Side-chain swaps in a minibinder designed against a Streptomyces hemerythrin-like protein

The target is a hemerythrin-like domain-containing protein from Streptomyces, and the sequence used here may cover only one domain of it. The site is a patch of helices and loops that mixes nonpolar and charged side chains. The binder is a helical protein of 83 residues.

Target sequence: MSSTDNDLSSTGPRLRDQPPGRVDFTMMFLTHDAFLRDLRRLEAAVAAGRSGERAVRNGWETIKEELHIHHVGEDEAIWPPLREALAASTDLAVRAELGVLDLMEEEHGRIDPLQTRVDAAFAAGGEELELAVKEFATAMASHMEHEEDQALPLVEQHLGPEGWARYHQFMIGTNGPDRVGAYLAWLLDDVPEATLEKVLGMLPPPVRAAYRQKFEPEYRAVPRWTAPTA

Starting binder sequence: MNEILERFEEYVEEKFDEVAEIEHPDVIKLYQLLNYSWLAMFVVYAELKDDGFDDEEIDEILEELFEEYKEIIEEKIEEYKNE

The two are predicted to dock like this:
């Protein structure tokens, strides 16, 4: 495959590769990793001619649902307060960073029609679906890289821990009690064992227990990308 | 006694004591504790609903257990903001 995921990385140190500063972006980075994981699964399934399988359709529907909630959170709880903070600055260099938020909005706007193209192409499959998925996945990977490299540093500088906590509170409320478990299981699917133990170790014991006893098994009970085993 | 409520109560009391003793808080940790406590409350809420409690019963149970803990975390965070 011609796409090399490492070519999307910057040449200098990336925020995700450094210890947290004022803001801990761990959950954002894991969410982006989960999207990349599922986009690779989608690309592989479509290339193998499996687009008609229920498991593949379930995986695609999960990508769409998680992406919608993810972008709603950014568009409603991150970008507006960040834009307000940047616009209020008397420092012209800081005000110039409003262009980064313009880019984020533009990229979200481009992703929506690409998602629609994938939806439309699922019925036909074949070359059109392969092209639609490749274009959608490429746009997604590029957008997430720009967000991590250009927007998140501004969040750290101008929103700080309180703004980030308000975003997390918005996301918890937006998912609600019916969805927070599904998000957590989707997030942690196929992560390295060390990452799983780190995240579970950060969670309250009731949440950790519910993940192991309910959320993860319920997630696995829905076939996604492959049929469930035994 | 309900095992779900026992585990949640033990968590809240442990974290209440832990947070109350912090002299120089790690602000990232404090925000994480606040948000994860909200998540824990939603999980307990969902499990109690599965066990047949209604919304008013659940609200009454959780308000007493959580509110004091939340106030202490928020006070520590406000101290950070005033530095």
């Amino acid at each position: 495959m011609s796409s090399t995921d490492n070519d999307l990385s910057s040449t200098g140190p990336r925020l995700r590769d450094q210890p947290p500063g004022r803001v801990d972006f761990t959950m954002m980075f894991l969410t982006h990793d989960a999207f990349l994981r599922d986009l690779r699964r989608l690309e592989a399934a479509v290339a193998a001619g499996r687009s008609g399988e229920r498991a593949v359709r379930n995986g695609w529907e999960t990508i769409k649902e998680e992406l919608h909630i993810h972008h709603v959170g950014e568009d409603e709880a991150i970008w507006p307060p960040l834009r307000e903070a940047l616009a209020a600055s008397t420092d012209l260099a800081v005000r110039a960073e409003l262009g980064v938020l313009d880019l984020m909005e533009e990229e979200h706007g481009r992703i929506d029609p690409l998602q629609t193209r994938v939806d439309a192409a699922f019925a036909a499959g074949g070359e059109e679906l392969e092209l639609a998925v490749k274009e959608f996945a490429t746009a997604m990977a590029s957008h997430m890289e720009h967000e991590e490299d250009q927007a998140l540093p501004l969040v750290e500088q101008h929103l700080g821990p309180e703004g980030w906590a308000r975003y997390h509170q918005f996301m918890i409320g937006t998912n609600g009690p019916d969805r927070v478990g599904a998000y957590l299981a989707w997030l942690l699917d196929d992560v390295p064992e060390a990452t799983l133990e780190k995240v579970l170790g950060m969670l309250p014991p009731p949440v950790r227990a519910a993940y192991r006893q309910k959320f993860e098994p319920e997630y696995r009970a829905v076939p996604r990308w492959t049929a469930p085993t035994a | 006694m309900n095992e779900i409520l026992e585990r949640f109560e033990e968590y809240v009391e442990e974290k209440f004591d832990e947070v109350a003793e912090i002299e120089h808080p790690d602000v990232i940790k404090l925000y994480q504790l606040l948000n994860y406590s909200w998540l824990a409350m939603f999980v307990v809420y969902a499990e109690l609903k599965d066990d047949g409690f209604d919304d008013e019963e659940i609200d009454e149970i959780l308000e007493e257990l959580f509110e004091e803990y939340k106030e202490i975390i928020e006070e520590k965070i406000e101290e950070y903001k005033n530095e």

At the outset, the binder's second helix supplies most of the contacts, reaching from target Pro161 and Glu162, past Ile172 and Pro204, to Lys214 and Phe215. All structures and outcomes here are computed rather than measured, so a design that scores above another is only predicted to bind better. Each trial makes one swap in the best design so far and is compared with that design.

Trial 1 puts aspartate in place of binder Asn35, which only grazes target Ala165, His168, Gln169 and Ile172. The variant scores about level with the starting design and is not kept. Asp35 rests against target His168 and hydrogen-bonds to it. The new bond may be offset by the cost of drawing a charged group out of water.

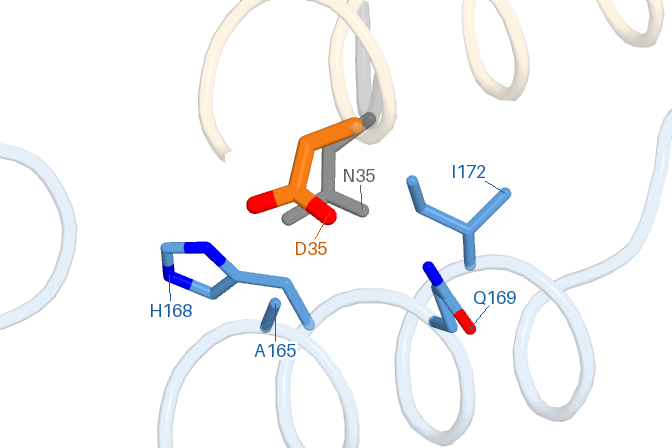
Aspartate in place of binder Asn35 beside target Ala165, His168, Gln169 and Ile172, with the old side chain gray, the new one orange and target residues blue, as in all close-ups. Throughout, dashed lines are the polar contacts of just the one model drawn; the text counts only contacts that most of the models share.

Trial 2 tests histidine in place of binder Leu34, a second-helix residue in faint contact with target Gln169. It scores below the starting design and is dropped. The complex cannot be modelled reliably, so there are no new contacts to interpret. So faint a contact does not explain the loss, and the leucine may matter more to the binder's own packing.

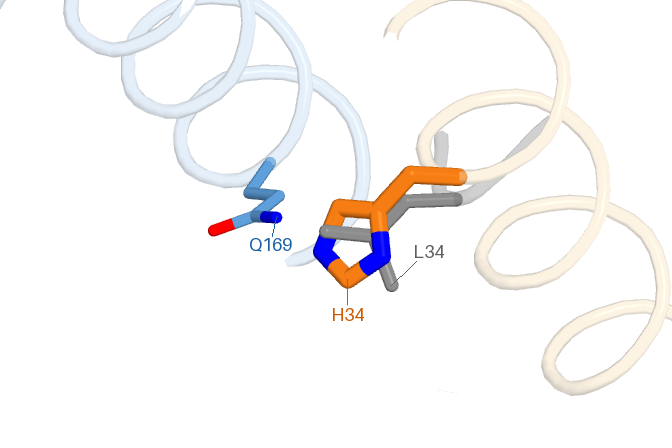
Histidine in place of binder Leu34, with target Gln169.

In trial 3, serine stands in place of the same Leu34, again next to target Gln169. This variant falls far below the starting design, and the leucine stays. Once more, the binder's placement is uncertain. Serine is small, polar and a poor helix former, so it would plausibly supply even less nonpolar support than histidine.

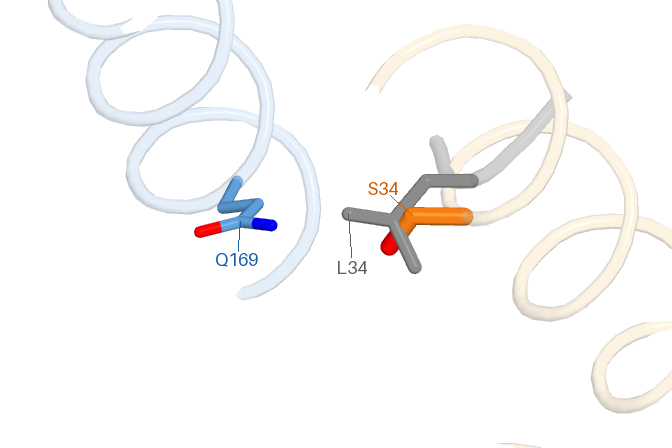
Serine in place of binder Leu34, overlaid on the earlier design's pose, with target Gln169.

Trial 4 introduces tryptophan in place of binder Tyr36, whose ring lies against target Pro204. The result scores above the starting design and becomes the best design so far. Trp36 keeps Pro204 and also reaches target Leu203, suggesting that the larger ring covers more of this nonpolar loop. Elsewhere, binder Tyr11, Tyr31 and Trp38 gain contacts with target Pro206, Arg166 and Gly173, respectively, while binder Lys81 loses its salt bridge to target Glu162.

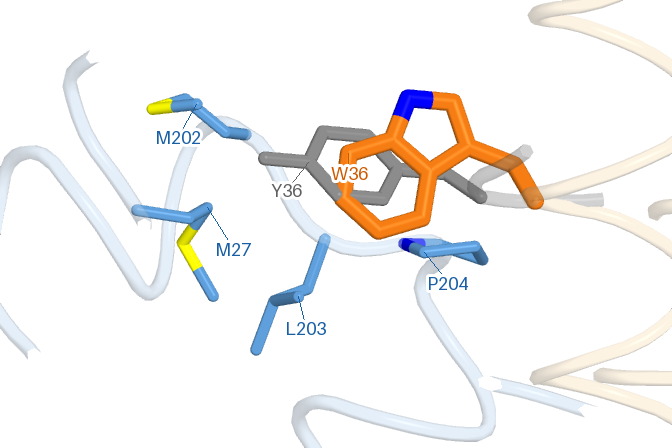
Tryptophan in place of binder Tyr36, with target Met27, Met202, Leu203 and Pro204.

Trial 5, now on the Trp36 design, uses glutamine in place of binder Asp50. The aspartate forms a salt bridge with target Lys214 and sits near the like charge of target Glu218. Scoring below the best design so far, the swap is discarded. Gln50 hydrogen-bonds to Lys214, the Lys81 salt bridge returns, and some contacts around target Arg166 and Gln169 lapse. Pairing charges with Lys214 appears to be worth more than relieving the repulsion from Glu218.

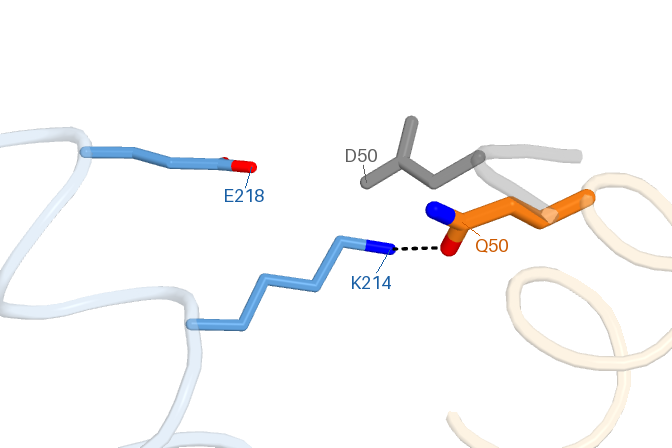
Glutamine in place of binder Asp50, with target Lys214 and Glu218.

Trial 6 places aspartate at binder position 34, in place of the leucine that brushes target Gln169. It scores far below the best design so far and is set aside. No dependable model of the complex emerges. Histidine, serine and aspartate are all more polar than leucine, which supports the inference that this position needs hydrophobic bulk, perhaps to steady the binder's fold.

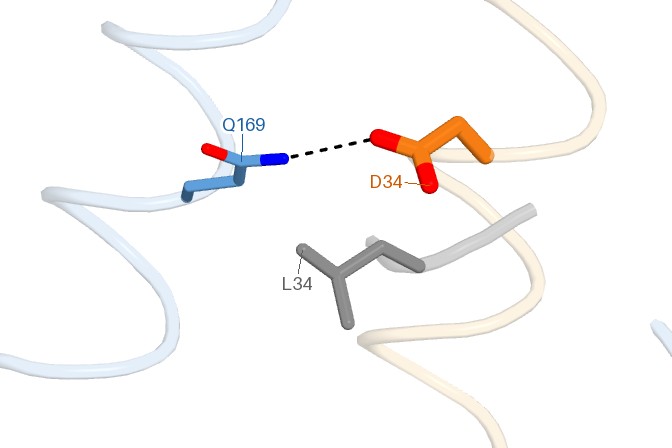
Aspartate in place of binder Leu34, with target Gln169.

The swap in trial 7 is arginine in place of binder Tyr31, which lies across target Glu162, Ala165 and Arg166 and hydrogen-bonds to Arg166. The variant lands far below the best design so far, so the tyrosine remains. The binder finds no well-defined position on the target. In this design, the swap may trade a useful bond with Arg166 for repulsion between positive charges, although no reliable structure confirms this.

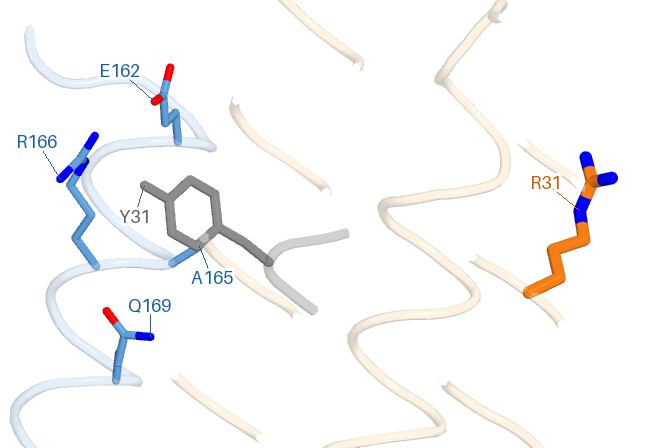
Arginine in place of binder Tyr31, overlaid on the earlier design's pose, with target Glu162, Ala165, Arg166 and Gln169.

Trial 8 sets valine in place of binder Glu47, a second-helix residue that makes only glancing contact with target Lys214. This design scores far above the best design so far and replaces it. Val47 nestles against target Lys214 and Phe215, where a compact nonpolar group probably suits the lysine's hydrocarbon stem and the aromatic ring better than a carboxylate does.

The binder's first helix also changes partners, which may contribute. Its Glu13 forms a salt bridge with target Arg166 and its Phe16 meets target Ala165 and Arg166, while its Tyr11 leaves target Pro204 and Pro206. On the second helix, Tyr31 loses touch with target Arg166.

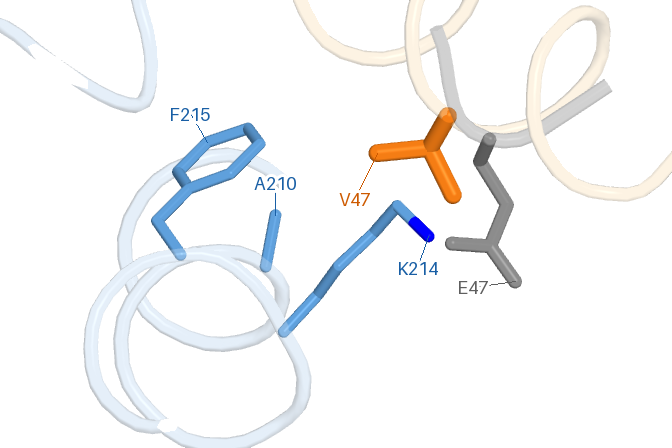
Valine in place of binder Glu47, with target Ala210, Lys214 and Phe215.

Trial 9, with Trp36 and Val47 both carried forward, has tyrosine in place of binder Val44, which sits against target Pro206. The variant scores far below the best design so far and goes no further. Tyr44 still meets Pro206, but binder Glu13 and Phe16 lose their hold around target Arg166, and binder Tyr11 returns to target Pro204. The ring may be too bulky here, nudging the binder toward its earlier arrangement.

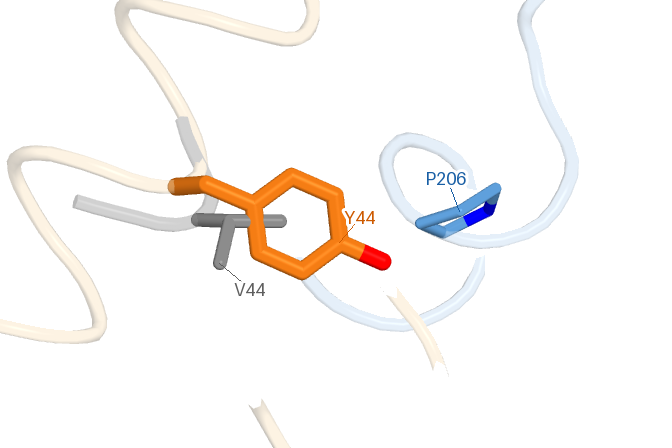
Tyrosine in place of binder Val44, with target Pro206.

Trial 10 examines leucine in place of binder Val27, which just skims target Pro161. The two designs score about the same, and the valine is retained. Leu27 makes no lasting contact with the target, while binder Trp36 gains target His168 and the Glu13 salt bridge disappears. Position 27 seems too peripheral for this conservative swap to matter.

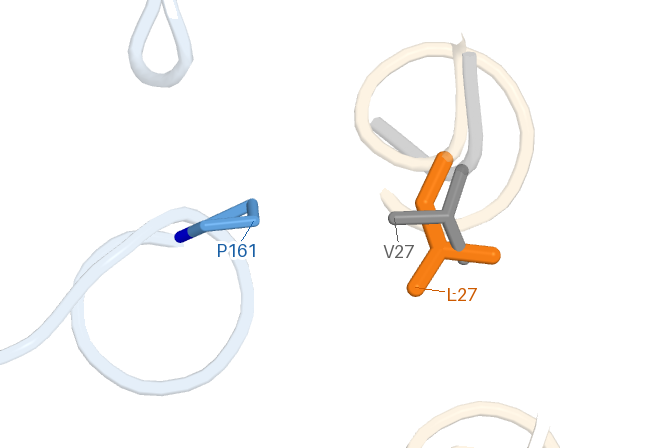
Leucine in place of binder Val27, with target Pro161.

In trial 11, glutamate goes in place of binder Phe16, a first-helix residue resting on target Ala165, Arg166 and Gln169. It scores neither clearly above nor clearly below the best design so far and is not adopted. Glu16 forms a salt bridge with target Arg166 as binder Glu13 gives up its own, and binder Asn35 gains contact with target Ala165. These gains and losses may roughly cancel.

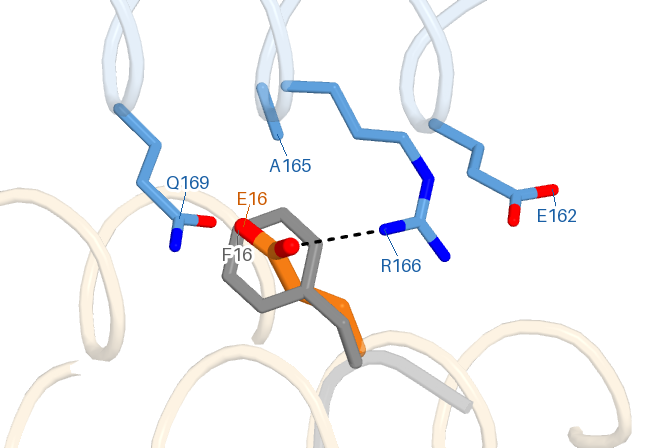
Glutamate in place of binder Phe16, with target Glu162, Ala165, Arg166 and Gln169.

Trial 12 puts proline in place of binder Ala40, which faces target Pro204 from within the second helix. The design drops far below the best design so far and is abandoned. Pro40 touches both Pro204 and target Val207, so lost contact at this position is not the explanation. Proline cannot donate a backbone hydrogen bond, and it probably strains the helix that carries most of the interface.

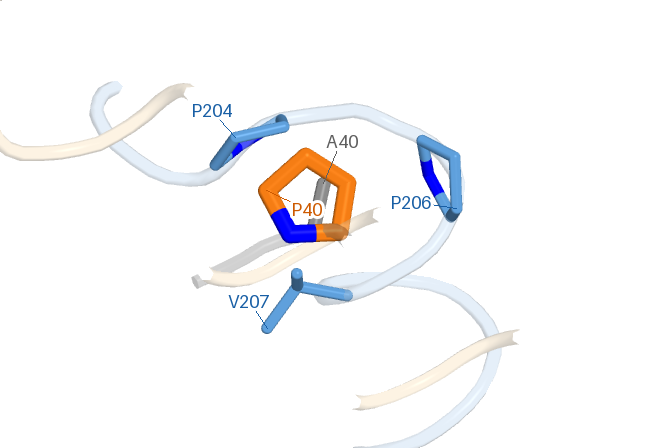
Proline in place of binder Ala40, with target Pro204, Pro206 and Val207.

Trial 13 repeats aspartate in place of binder Asn35, which now hydrogen-bonds to the backbone of target Ala165. This time the variant scores far below the best design so far, and Asn35 stays. Asp35 touches Ala165 and again bonds to target His168. Binder Glu13 and Phe16 lose their contacts around target Arg166, while binder Ile4 and Arg7 gain contacts toward target Pro206, Ala209 and Ala210. Unlike asparagine, a charged aspartate cannot donate a hydrogen bond to a backbone carbonyl. That could explain the contrast with trial 1, where there was no such bond to lose.

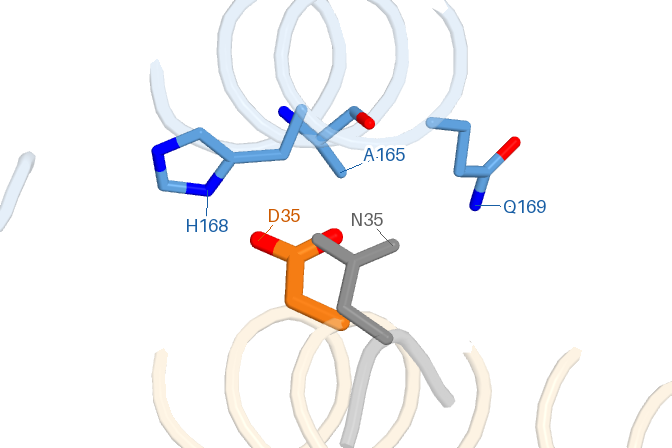
Aspartate in place of binder Asn35, with target Ala165, His168 and Gln169.

Trial 14 revisits arginine in place of binder Tyr31, which now lies on target Pro161, Glu162 and Ala165. The variant scores on a par with the best design so far and is not carried forward. Arg31 keeps Glu162 and Ala165 and forms a salt bridge with Glu162, though binder Glu13, Ile28 and Ala46 lose contacts with target Arg166, Val23 and Pro177, respectively. The swap probably costs less than in trial 7 because the tyrosine no longer bonds to Arg166.

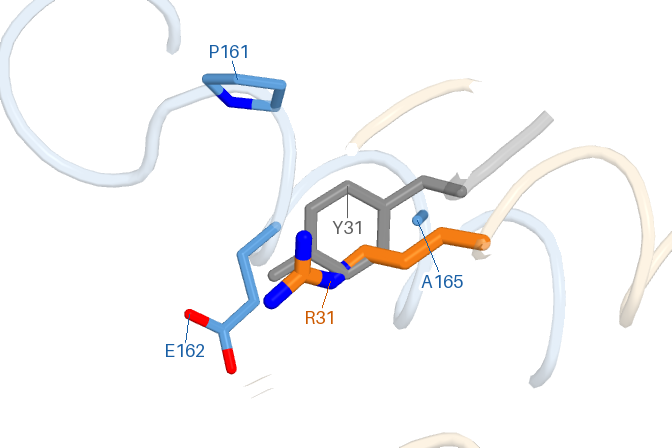
Arginine in place of binder Tyr31, with target Pro161, Glu162 and Ala165.

Trial 15 tries serine in place of binder Ala40, opposite target Pro204. It scores much the same as the best design so far, which keeps its alanine. Ser40 preserves the Pro204 contact, although the Glu13 salt bridge is lost. Taken with the proline result, this suggests that a small side chain is tolerated provided the helical backbone stays intact.

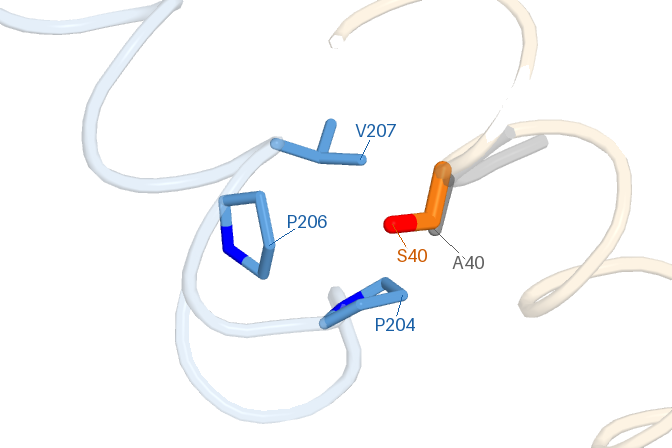
Serine in place of binder Ala40, with target Pro204, Pro206 and Val207.

Trial 16 brings phenylalanine in place of binder Trp38, which leans on target Gln169 and Ile172. The variant scores above the best design so far and is kept. Phe38 has the same partners, and binder Asn35 gains contact with target Ala165. The smaller ring may let the helix settle more snugly, but the contacts alone do little to explain the gain.

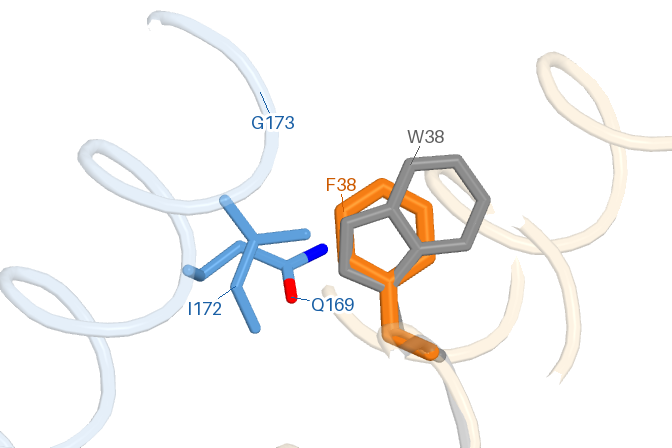
Phenylalanine in place of binder Trp38, with target Gln169, Ile172 and Gly173.

The best design overall carries tryptophan in place of Tyr36, phenylalanine in place of Trp38 and valine in place of Glu47. It scores far above the starting design, and its interface is predicted with confidence.

Final binder sequence: MNEILERFEEYVEEKFDEVAEIEHPDVIKLYQLLNWSFLAMFVVYAVLKDDGFDDEEIDEILEELFEEYKEIIEEKIEEYKNE

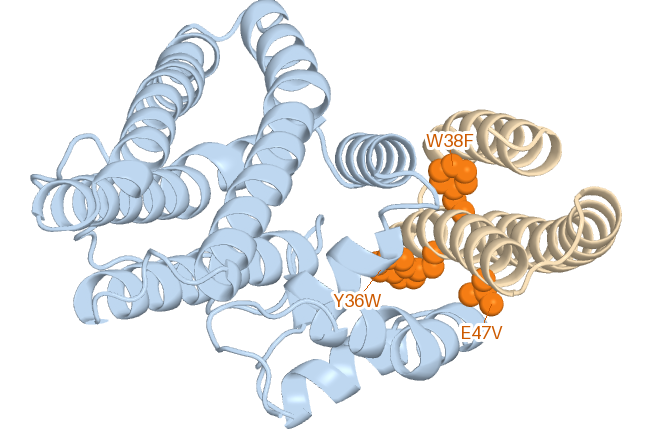
The whole final complex, with the target pale blue, the binder pale orange and the side chains that differ from the start as orange spheres.

For this target, the predictions favor an unbroken binder helix with a largely nonpolar face. Tryptophan suits position 36, against target Leu203 and Pro204, while phenylalanine suits position 38, against target Gln169 and Ile172. Binder Leu39, Phe42 and Val43, none of them varied, cover target Ile172, Pro177, Val180, Val207 and Phe215 between them. Valine is strongly favored over glutamate at position 47, although it is not among the clear contacts in the final model and may act partly by changing how the binder sits.

Among polar contacts, the predictions favor binder Asp50 paired with target Lys214, and binder Asn35 bonded to the backbone of target Ala165. Binder positions 16 and 27 tolerate glutamate and leucine, respectively, and position 40 accepts alanine or serine. The swaps to avoid are polar residues in place of Leu34, proline at position 40 and a bulky ring at position 44. Aspartate at position 35 and arginine at position 31 range from neutral to very costly, and appear riskiest when they displace an existing hydrogen bond to the target.